# Designing a minibinder against CmpR

The target is the HTH-type transcriptional activator CmpR from Bacillota; the sequence shown may be one domain of it.

Target sequence: MISRYGIFCKVIETGSFTKTADIIGYSQSAVSQTIKSLEQELSTTLVNRGKDGITLTRDGEQYFPYLHSIYSAELNLNRKHSEMQGLKNSTIRIGTFITVSRFLLPEPMMAFKKKYPEVKFELQQGSYDSIERGILDGNIDFGFVNPDAVTKLETRPLLRQRLQAVLPKNHPLINEKEVTLAQLAQGPIILPDEGEYNLLLRAFQQEQLTPNIEYKVYDDYSIMSMVEQGLGISAFYDILLAKVKPDLEIREIRERPERTLSLAWHNWDTMPLAARKFIDYIVNSISS

Starting binder, the first baseline: DDDELSYDEVEDLSEDELLDAYQDRLSSYGRRHAANLRLYAVSSSGSSSSSSSGSSYDMYVFTIDVPDDDDDAYDFWFRAMDMFVRFLYLARQ

A model of the two together, with the target as the first chain:
């Protein structure tokens, strides 16, 4: 149950009684009465109600640091209590993609399980729309997104990923310092099937190129073997190639096709503690 | 081996049959490692949005309860995740 101090702080953050009520699961009238109760106790008006939303009065500005400090202390107590319980019976529910699940999640999941042995994970794979709805409905704690694909979530940039070309050792393009998308489009291309959001295909479309795709293959190691055998050329994200270090020729792509992988959630302050702590493990695994 | 389906086996399966097959494989793998692995699908309750992959489901869910005291924990995680990823790839076909 959120305190009167938490309700006040949320009203100032959102600028709206209605938005606050929606976020915390109260009625708008209950939120309004809470603010009124604080104003009565402090014998002053704390908020202005204008056409541009809710803002602090002059007295509200003077009291805000103290009201905020009380709320922060309550949050810290709740966080400490969860830590003392060892995140017992926590399930972390994550909206994810094939590439994230395969290459980014296992290491932080293993590390987190060692520290918090009773934590469970639930990986949910779907469209960006399904992930966004699951986060808003409270069925997913956070997800991995392209920030341009979601409109109702808070997002945080996590990782920029660029594609690099992968060639057999005797390919004519190895004489180039970098390759163009037009050169890659001549193929034959062994396309990594990464599902709904294929950056290489989008890059060809953006350049109005029609790529010569001979194979679509999901298994990255199979693609690398096919490239080695001379069946074609391919492209992979830099983070994958840095981890796998295949015995193939790697070249930058001149047009530098890239995406920003972001984390997304509904509201940071209401996210379960286990999920917030696990996000730190994800961030640390990437920066190390 | 029990963890891999041949191309011929997979090509003939419906989405629901594929889901059942991989749920059985993941459950069996989990039991061998004293872990609970579950795979299932979810449809939208309000159903105006559809999957862009052509799937009849909005979401596939994989629950992982990591084994305690398993010296092979790293191999377990990567193998379990690989089976989930293989299912996801095949289900979009």
């Amino acid at each position: 149950m959120i305190s009167r101090y938490g309700i006040f702080c949320k009203v100032i953050e959102t600028g709206s009684f209605t938005k606050t009520a929606d976020i915390i699961g109260y009625s708008q009238s209950a939120v309004s009465q809470t603010i009124k109760s604080l104003e009565q106790e402090l014998s002053t008006t704390l908020v202005n109600r204008g056409k541009d939303g809710i803002t602090l009065t002059r007295d509200g500005e003077q009291y805000f640091p103290y009201l905020h400090s009380i709320y922060s202390a309550e949050l810290n107590l709740n966080r400490k209590h969860s830590e003392m319980q060892g995140l017992k019976n926590s399930t972390i529910r994550i909206g994810t993609f094939i590439t994230v699940s395969r290459f980014l999640l296992p290491e932080p999941m293993m590390a987190f399980k060692k520290k918090y042995p009773e934590v469970k994970f639930e990986l949910q794979q779907g469209s960006y729309d399904s992930i966004e709805r699951g986060i808003l409905d409270g069925n997913i704690d956070f997800g991995f997104v392209n920030p341009d694909a979601v409109t109702k979530l808070e997002t945080r940039p996590l990782l920029r990923q660029r594609l690099q070309a992968v060639l057999p050792k005797n390919h004519p393009l190895i004489n180039e310092k970098e390759v163009t998308l037009a050169q890659l489009a001549q193929g034959p291309i062994i396309l990594p099937d990464e599902g709904e959001y294929n950056l290489l295909l989008r890059a060809f479309q953006q350049e109005q190129l029609t790529p010569n795709i001979e194979y679509k293959v999901y298994d990255d190691y199979s693609i690398m073997s096919m490239v080695e055998q001379g069946l074609g050329i391919s492209a992979f994200y830099d983070i994958l190639l840095a981890k796998v270090k295949p015995d193939l020729e790697i070249r930058e792509i001149r047009e530098r096709p890239e995406r920003t992988l972001s984390l997304a959630w509904h509201n940071w302050d209401t996210m379960p503690l286990a999920a917030r702590k696990f996000i730190d493990y994800i961030v640390n695994s990437i920066s190390s | 081996d029990d963890d891999e389906l041949s191309y011929d086996e997979v090509e003939d399966l419906s989405e629901d049959e594929l889901l059942d097959a991989y749920q059985d494989r993941l459950s069996s793998y989990g039991r061998r490692h004293a872990a609970n692995l579950r795979l299932y699908a979810v449809s939208s309750s309000g159903s105006s949005s559809s999957s862009s992959s052509g799937s009849s489901y909005d979401m596939y869910v994989f629950t992982i309860d990591v084994p305690d005291d398993d010296d092979d924990a790293y191999d377990f995680w990567f193998r379990a995740m690989d089976m989930f990823v293989r299912f996801l790839y095949l289900a979009r076909q």

Structures and outcomes alike are computed, not measured, so every binding effect here is a prediction.

## The third helix and the loop before it

What happens when the binder takes S44D/D68H/F84R/L88A? Predicted affinity is far lower, and the baseline stays as it is. On helix 3, F84 lies against the target's L123 and L88 against I98 and Q125. R84 only grazes Q125, and A88 reaches nothing steadily. In the loop, H68 gains firmer contact with K113 and P117, while D44 merely brushes R133, as S44 did. The whole binder also shifts. A likely reason for the drop is that helix 3 loses greasy surface.

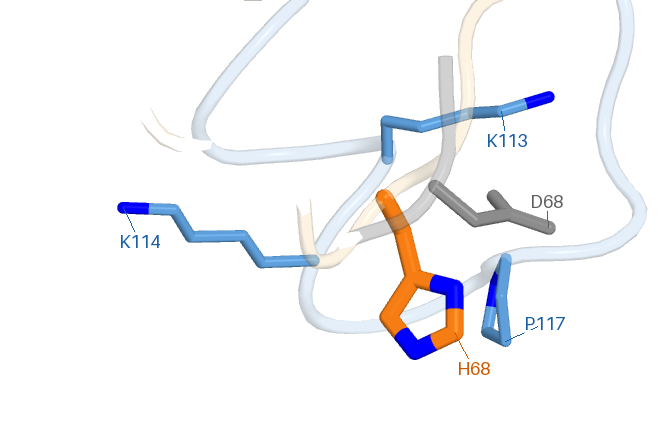
D68H near the target's K113, K114 and P117, with the old side chain gray, the new one orange and the target's residues blue; the old binder is laid onto the new pose. The close-ups each come from a single predicted structure, whose polar contacts are dashed; only those that persist from model to model count as bonds in the text.

And S52K/F84V? This design is far less likely to bind, by the model, so the baseline is kept. Residue 52, in a loop, touches nothing on the target before or after. F84 rests on L123, but V84 makes no steady contact. That points to position 84, where valine is probably too small to fill the space. Nearby, W77 moves away from M110 and F121 towards P106 and L123, and D65 leaves K120.

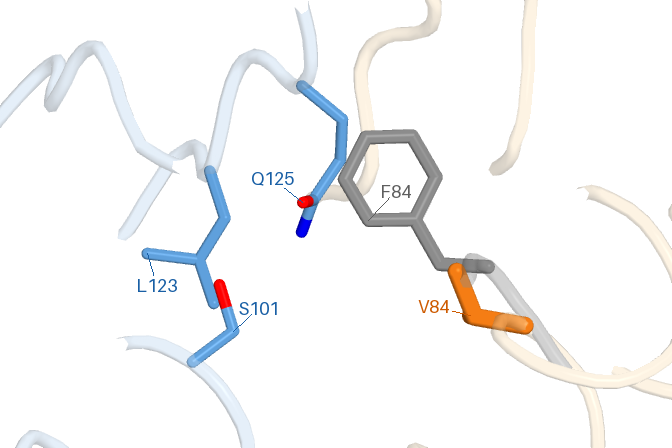
F84V, with the target's S101, L123 and Q125.

Does V66P/M81I change the picture? Hardly: the modelled interaction is about as strong as before, and neither mutation is carried forward. P66, in the loop, still sits against K113. On helix 3, I81 keeps M81's contacts with S101, P106 and M109 but gives up L123. Isoleucine is also hydrophobic, which may be why so little changes.

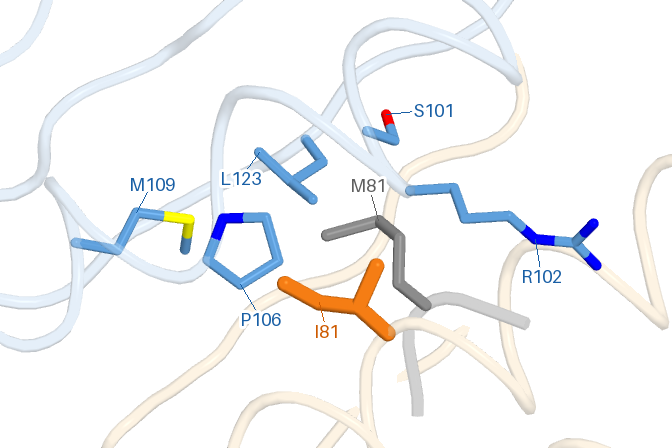
M81I, with the target's S101, R102, P106, M109 and L123.

What about D58T/V66Q/A73I/W77L? By the score it is level with the baseline, which remains in place. On strand 2, T58 keeps the backbone hydrogen bond to S130 but loses D58's salt bridge with R133. Q66 adds a backbone hydrogen bond to K113, and I73 gains M110 and K113. L77 holds M109 and M110 but drops K113 and F121, and F78 comes away from P106. Gains and losses may roughly cancel.

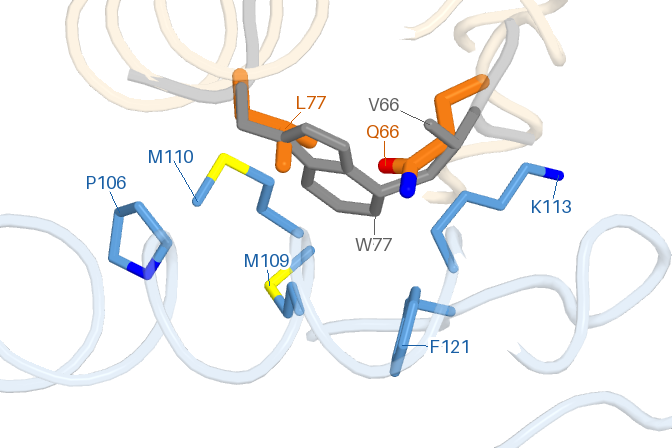
W77L and V66Q, with the target's P106, M109, M110, K113 and F121; the old binder is laid onto the new pose.

## Strand 2 alongside the target's strand

Strand 2 runs beside target residues 121 to 125; how does the binder fare with F62A/F84I/V85M/L88P? The modelled interface deteriorates badly, and the baseline is unchanged. Before, F62 pairs backbone to backbone with L123 and also covers its side chain, while F84, V85 and L88 touch L123, I98, S101, R102 and Q125 from helix 3. Afterwards the model finds no placement it trusts, so new contacts cannot be read. Proline tends to disrupt helices, which may contribute.

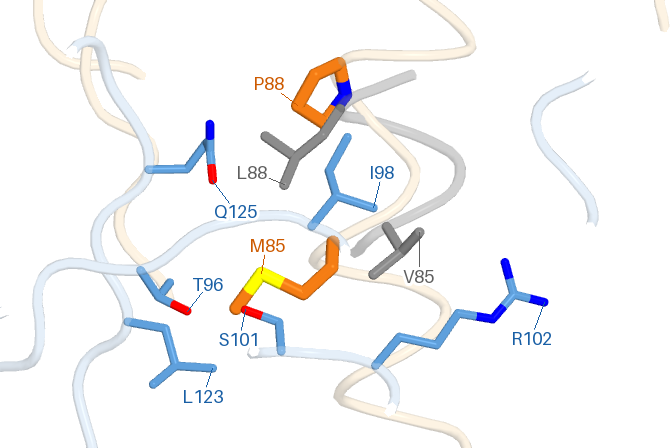
V85M and L88P, with the target's T96, I98, S101, R102, L123 and Q125; the variant is laid onto the earlier design's pose.

Can the same surface take Y60K/F78Y/L88Y/Y89F? Predicted affinity falls far below the baseline, which stands. Y60 shares a backbone pairing with Q125; F78 meets P106, L88 meets I98 and Q125, and Y89 meets D193 and Y218. With all four replaced, the modelled placement is too uncertain to interpret, so the contacts don't show which mutation matters.

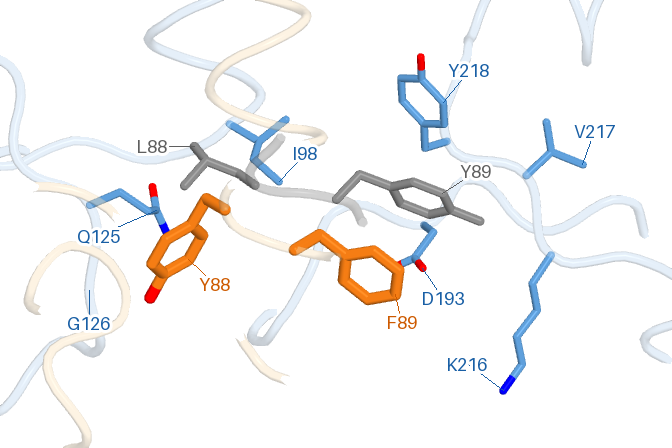
Y89F and L88Y, with the target's I98, Q125, G126, D193, K216, V217 and Y218; the variant is laid onto the earlier design's pose.

What do D58N/D65K/V66R/Y89F do? They leave a design far inferior by the score, and none is kept. D58 forms a salt bridge with R133, D65 lies on K120 and V66 on K113. The changes remove two negative charges and add two positive ones close to the target's own lysines. Repulsion is a plausible cause, although the model again offers no dependable pose from which to check it.

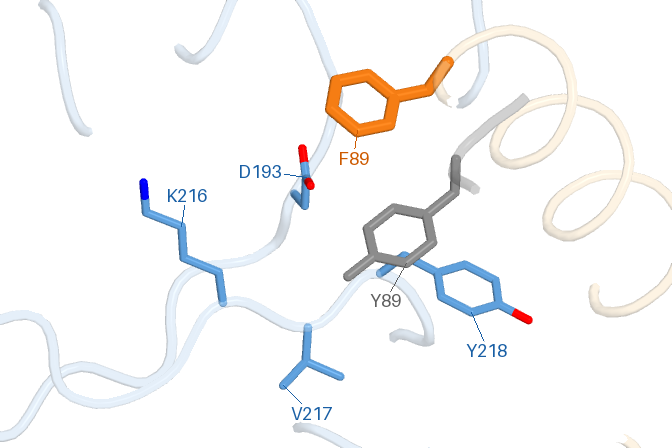
Y89F, with the target's D193, K216, V217 and Y218; the variant is laid onto the earlier design's pose.

How does Y40L/D58L/F62L/I64M compare? It is much less likely to bind, by the model, and the baseline holds. L40, on strand 1, loses Y40's hydrogen bond to E122. L58 gives up both the backbone bond to S130 and the salt bridge with R133, keeping only glancing contacts. L62 and M64 preserve their backbone pairings with L123 and F121, but L62 no longer covers L123's side chain. The lost polar contacts probably cost more than the added hydrophobic surface returns.

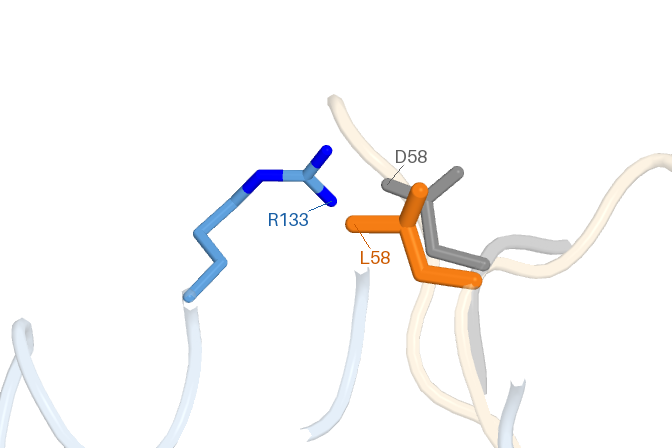
D58L beside the target's R133; the old binder is laid onto the new pose.

## Helix 3, from its start to its far end

What follows from D68E/A73M/F84M/R92H? Predicted affinity is lower, a plain loss, so the baseline stays. E68 settles against P117, M73 gains M110, and M84 trades L123 for Q125. At the far end of the helix, R92 has a salt bridge with D193 and lies against G195; H92 has no steady contact at all. Losing that charge pairing is a reasonable explanation, though the other changes may share in it.

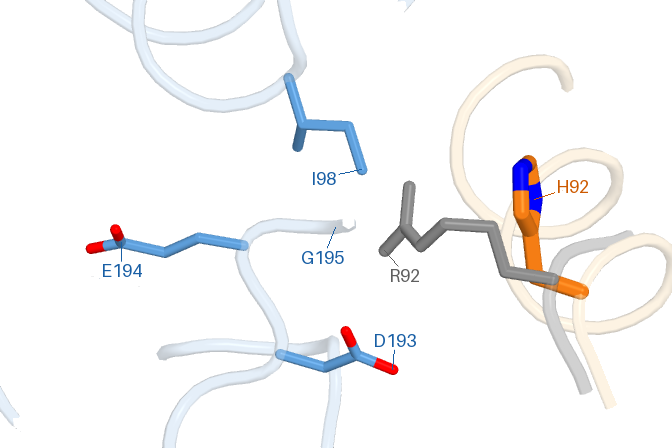
R92H, with the target's I98, D193, E194 and G195.

And M59L/F62M/Y74S/W77H? The modelled interaction is far weaker, and the baseline goes on unaltered. M59, on strand 2, spans Q124, Q125, G126 and S130; L59 keeps only S130. M62 retains the backbone pairing with L123 but not the side-chain contact. On helix 3, S74 still touches M110, while H77 keeps just M109 of W77's four partners. Together the new side chains cover less hydrophobic surface, which may explain the fall.

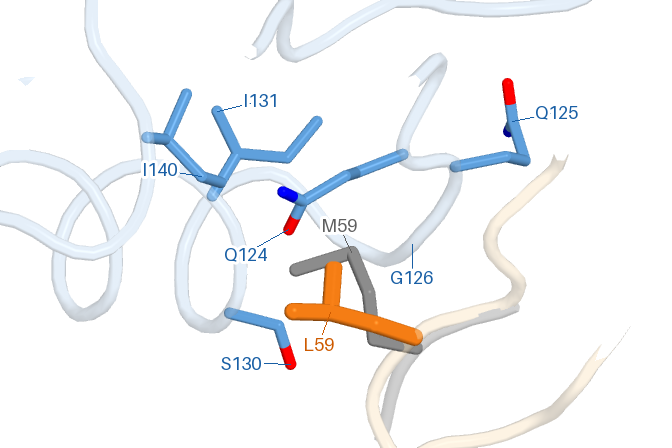
M59L, with the target's Q124, Q125, G126, S130, I131 and I140.

What does Y74L/M81I bring? It is superior by the score, and both mutations enter the baseline. L74 stays on M110, as Y74 did. I81 remains against S101, P106 and M109 and releases L123. The listed contacts therefore don't explain the gain, nor do they show which of the two mutations supplies it.

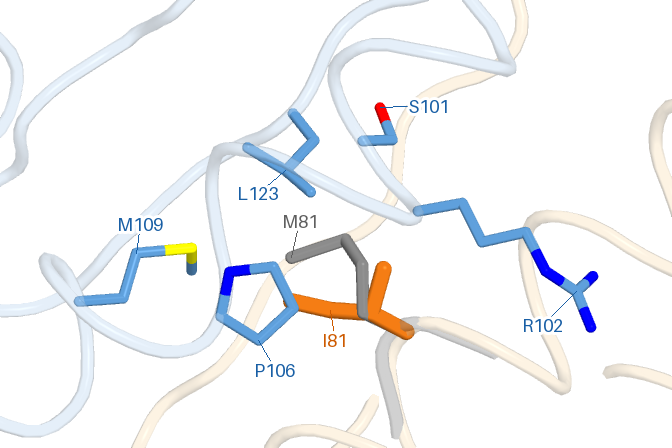
M81I, with the target's S101, R102, P106, M109 and L123; the old binder is laid onto the new pose.

## Strand 2 and the loop that follows

With L74 and I81 now in place, how does M59A/I64A/V66I/D68Y behave? The modelled interface deteriorates greatly, and the new baseline survives. M59 now reaches Q124, Q125, S130 and I131; A59 only grazes its neighbours. A64 keeps the backbone pairing with F121, and I66 keeps its backbone bond to K113 but not the side-chain contact. Y68 gains M110, K113, K114 and P117, apparently without compensating. Alanine's small size is the likeliest problem.

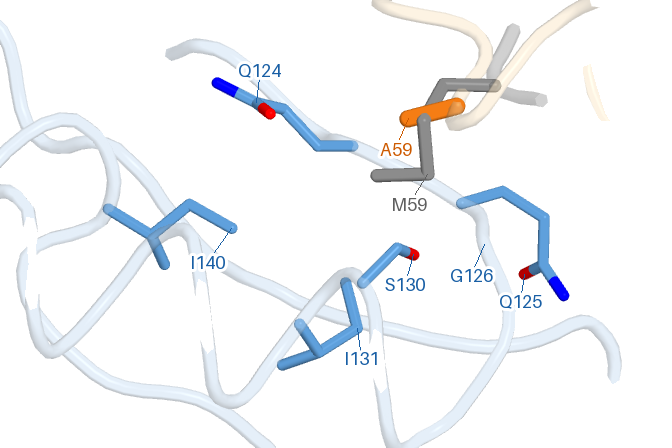
M59A, with the target's Q124, Q125, G126, S130, I131 and I140.

Do D65H/V66I/F84Y/V85Y fit better or worse? Far worse, in predicted affinity, and the baseline does not move. H65 loses D65's salt bridge with K120 but hydrogen-bonds to K113. I66 gains M109 and M110. Y84 swaps its packing on L123 and Q125 for a hydrogen bond to L123's backbone, and Y85 leaves R102 for F97, I98 and S101. Elsewhere, Y60 loses its backbone pairing with Q125. That disturbance of the strand may outweigh the new contacts.

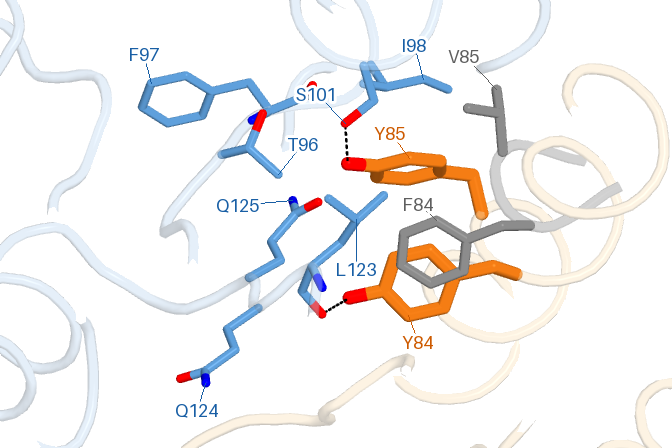
V85Y and F84Y, with the target's T96, F97, I98, S101, L123, Q124 and Q125.

## Helix 3 and its charged neighbours

What is the effect of A34P/T63I/I81M/V85L? The design is far less likely to bind, by the model, and is not adopted. P34, in a loop, touches nothing, just like A34. I63 lies against E122, and L85 adds I98 to R102. M81 regains L123 but loses P106 and M109, while W77 slips off K113. These modest exchanges do not fully account for so large a drop.

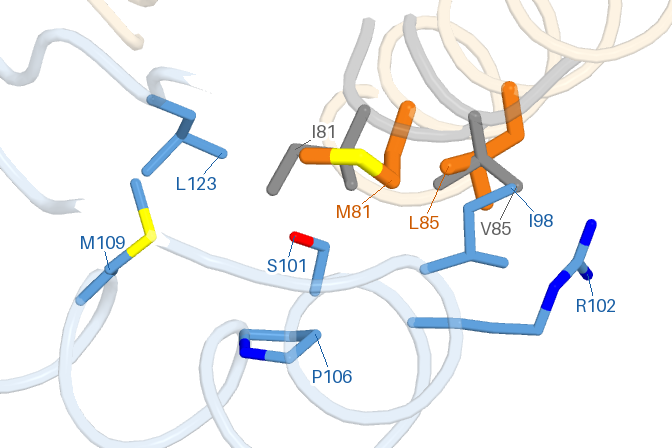
I81M and V85L, with the target's I98, S101, R102, P106, M109 and L123.

Could V42R/L74Y/F78D/V85D be exchanged for the present residues? By the score there is almost nothing between the two, and the baseline is retained. R42 forms a salt bridge with the target's E13 and a hydrogen bond to Q124. D78 and D85 both pair with R102, and Y74 adds P106 to M110. But the binder shifts, D65 leaves K120, and W77 loses M110 and K113. The new charge pairs may simply pay for those losses.

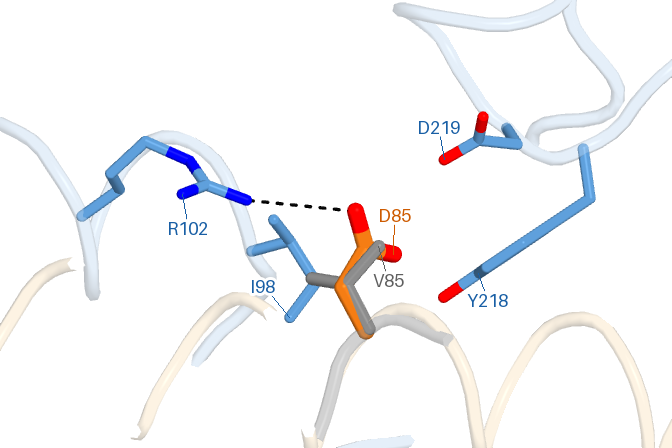
V85D, with the target's I98, R102, Y218 and D219; the old binder is laid onto the new pose.

What becomes of D65L/R92K? The modelled interaction is much weaker, so D65 and R92 remain. L65 still touches K120 but cannot form D65's salt bridge with it, because leucine has no charge. K92 stays against Y218, as R92 does in this baseline. The lost charge pair is the clearest difference, though a contribution from position 92 can't be excluded.

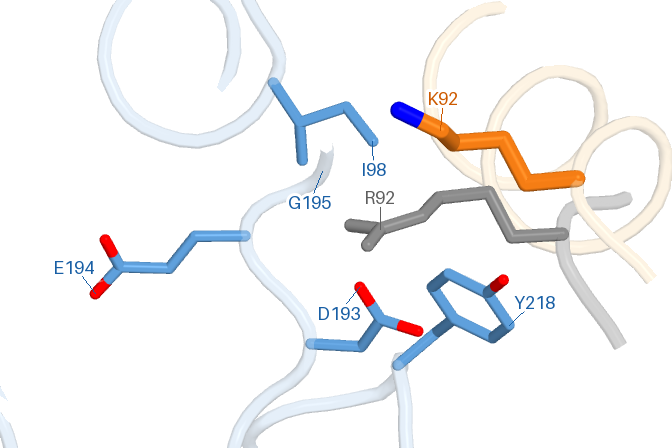
R92K, with the target's I98, D193, E194, G195 and Y218.

And Y7D/A73L/W77Y/F78R? The modelled interface improves, and all four mutations join the baseline. Residue 7, on helix 1, touches nothing in either form. L73 gains M110 and K113. Y77 keeps all of W77's partners and adds P106. R78 stays on P106 and forms a salt bridge with E107, a natural match of opposite charges. Some contacts go, including F84's with L123, and the gain cannot be assigned to one mutation.

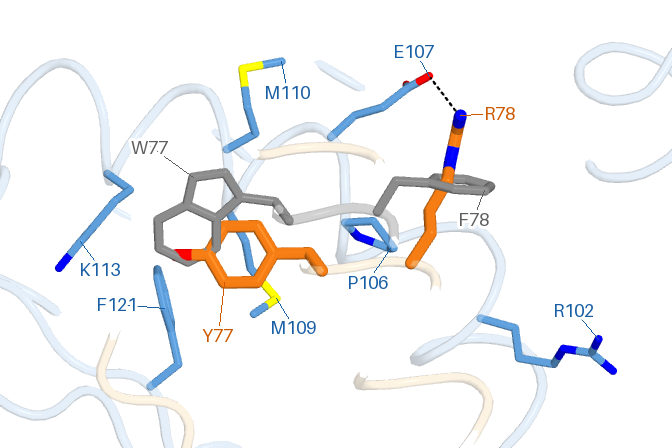
W77Y and F78R, with the target's R102, P106, E107, M109, M110, K113 and F121.

## What this target wants from a binder

The best design overall carries Y7D/A73L/Y74L/W77Y/F78R/M81I, and its predicted affinity is far higher than the start's.

Final binder: DDDELSDDEVEDLSEDELLDAYQDRLSSYGRRHAANLRLYAVSSSGSSSSSSSGSSYDMYVFTIDVPDDDDDLLDFYRRAIDMFVRFLYLARQ

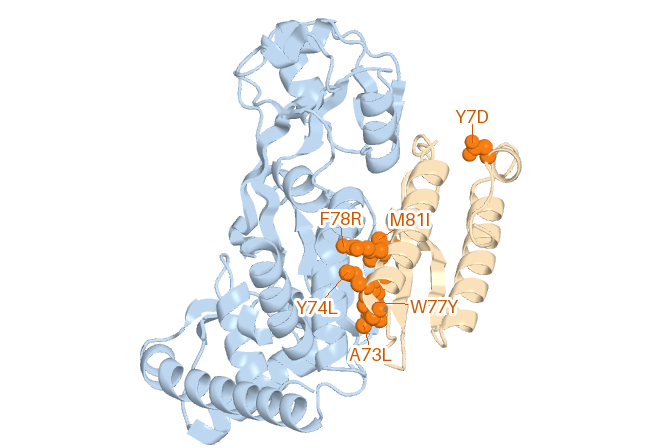
The whole final complex, with the target pale blue, the binder pale orange and the side chains that differ from the start as orange spheres.

The predictions favor a strand laid along target residues 121 to 125. Y60, F62 and I64 hold it there through backbone pairing, and M59 covers Q124 to S130. Every design that changes one of these four falls far, though always alongside other mutations. Large hydrophobic side chains at 59, 62 and 64 look safest; alanine appears only in poor designs.

Beside the strand, an acid at 65 suits K120. Lysine, histidine and leucine there all coincide with large losses, never in isolation. Position 66 is more forgiving: proline and glutamine belong to designs that hold level, while arginine, next to K113, belongs to a poor one.

On helix 3, the predictions favor hydrophobic side chains at 73, 74 and 81, and a broad aromatic at 77, facing P106, M109, M110 and K113. Leucine at 77 is tolerated in one combination; histidine appears in a poor one. Position 78 can use charge: arginine pairs with E107 in the best design, and aspartate with R102 in one that holds level.

Further along, L88 is best left alone, since alanine, proline and tyrosine all accompany large losses. F84 also merits caution: valine gives the clearest warning, even though F84 has no steady contact in the final model. Y89 and R92, near D193, G195 and Y218, are sensible to keep, on evidence that is always shared with other mutations.

Above all, the predictions advise against shrinking the hydrophobic contacts, placing positive charge beside K113 and K120, or giving up an existing charge pair without a replacement.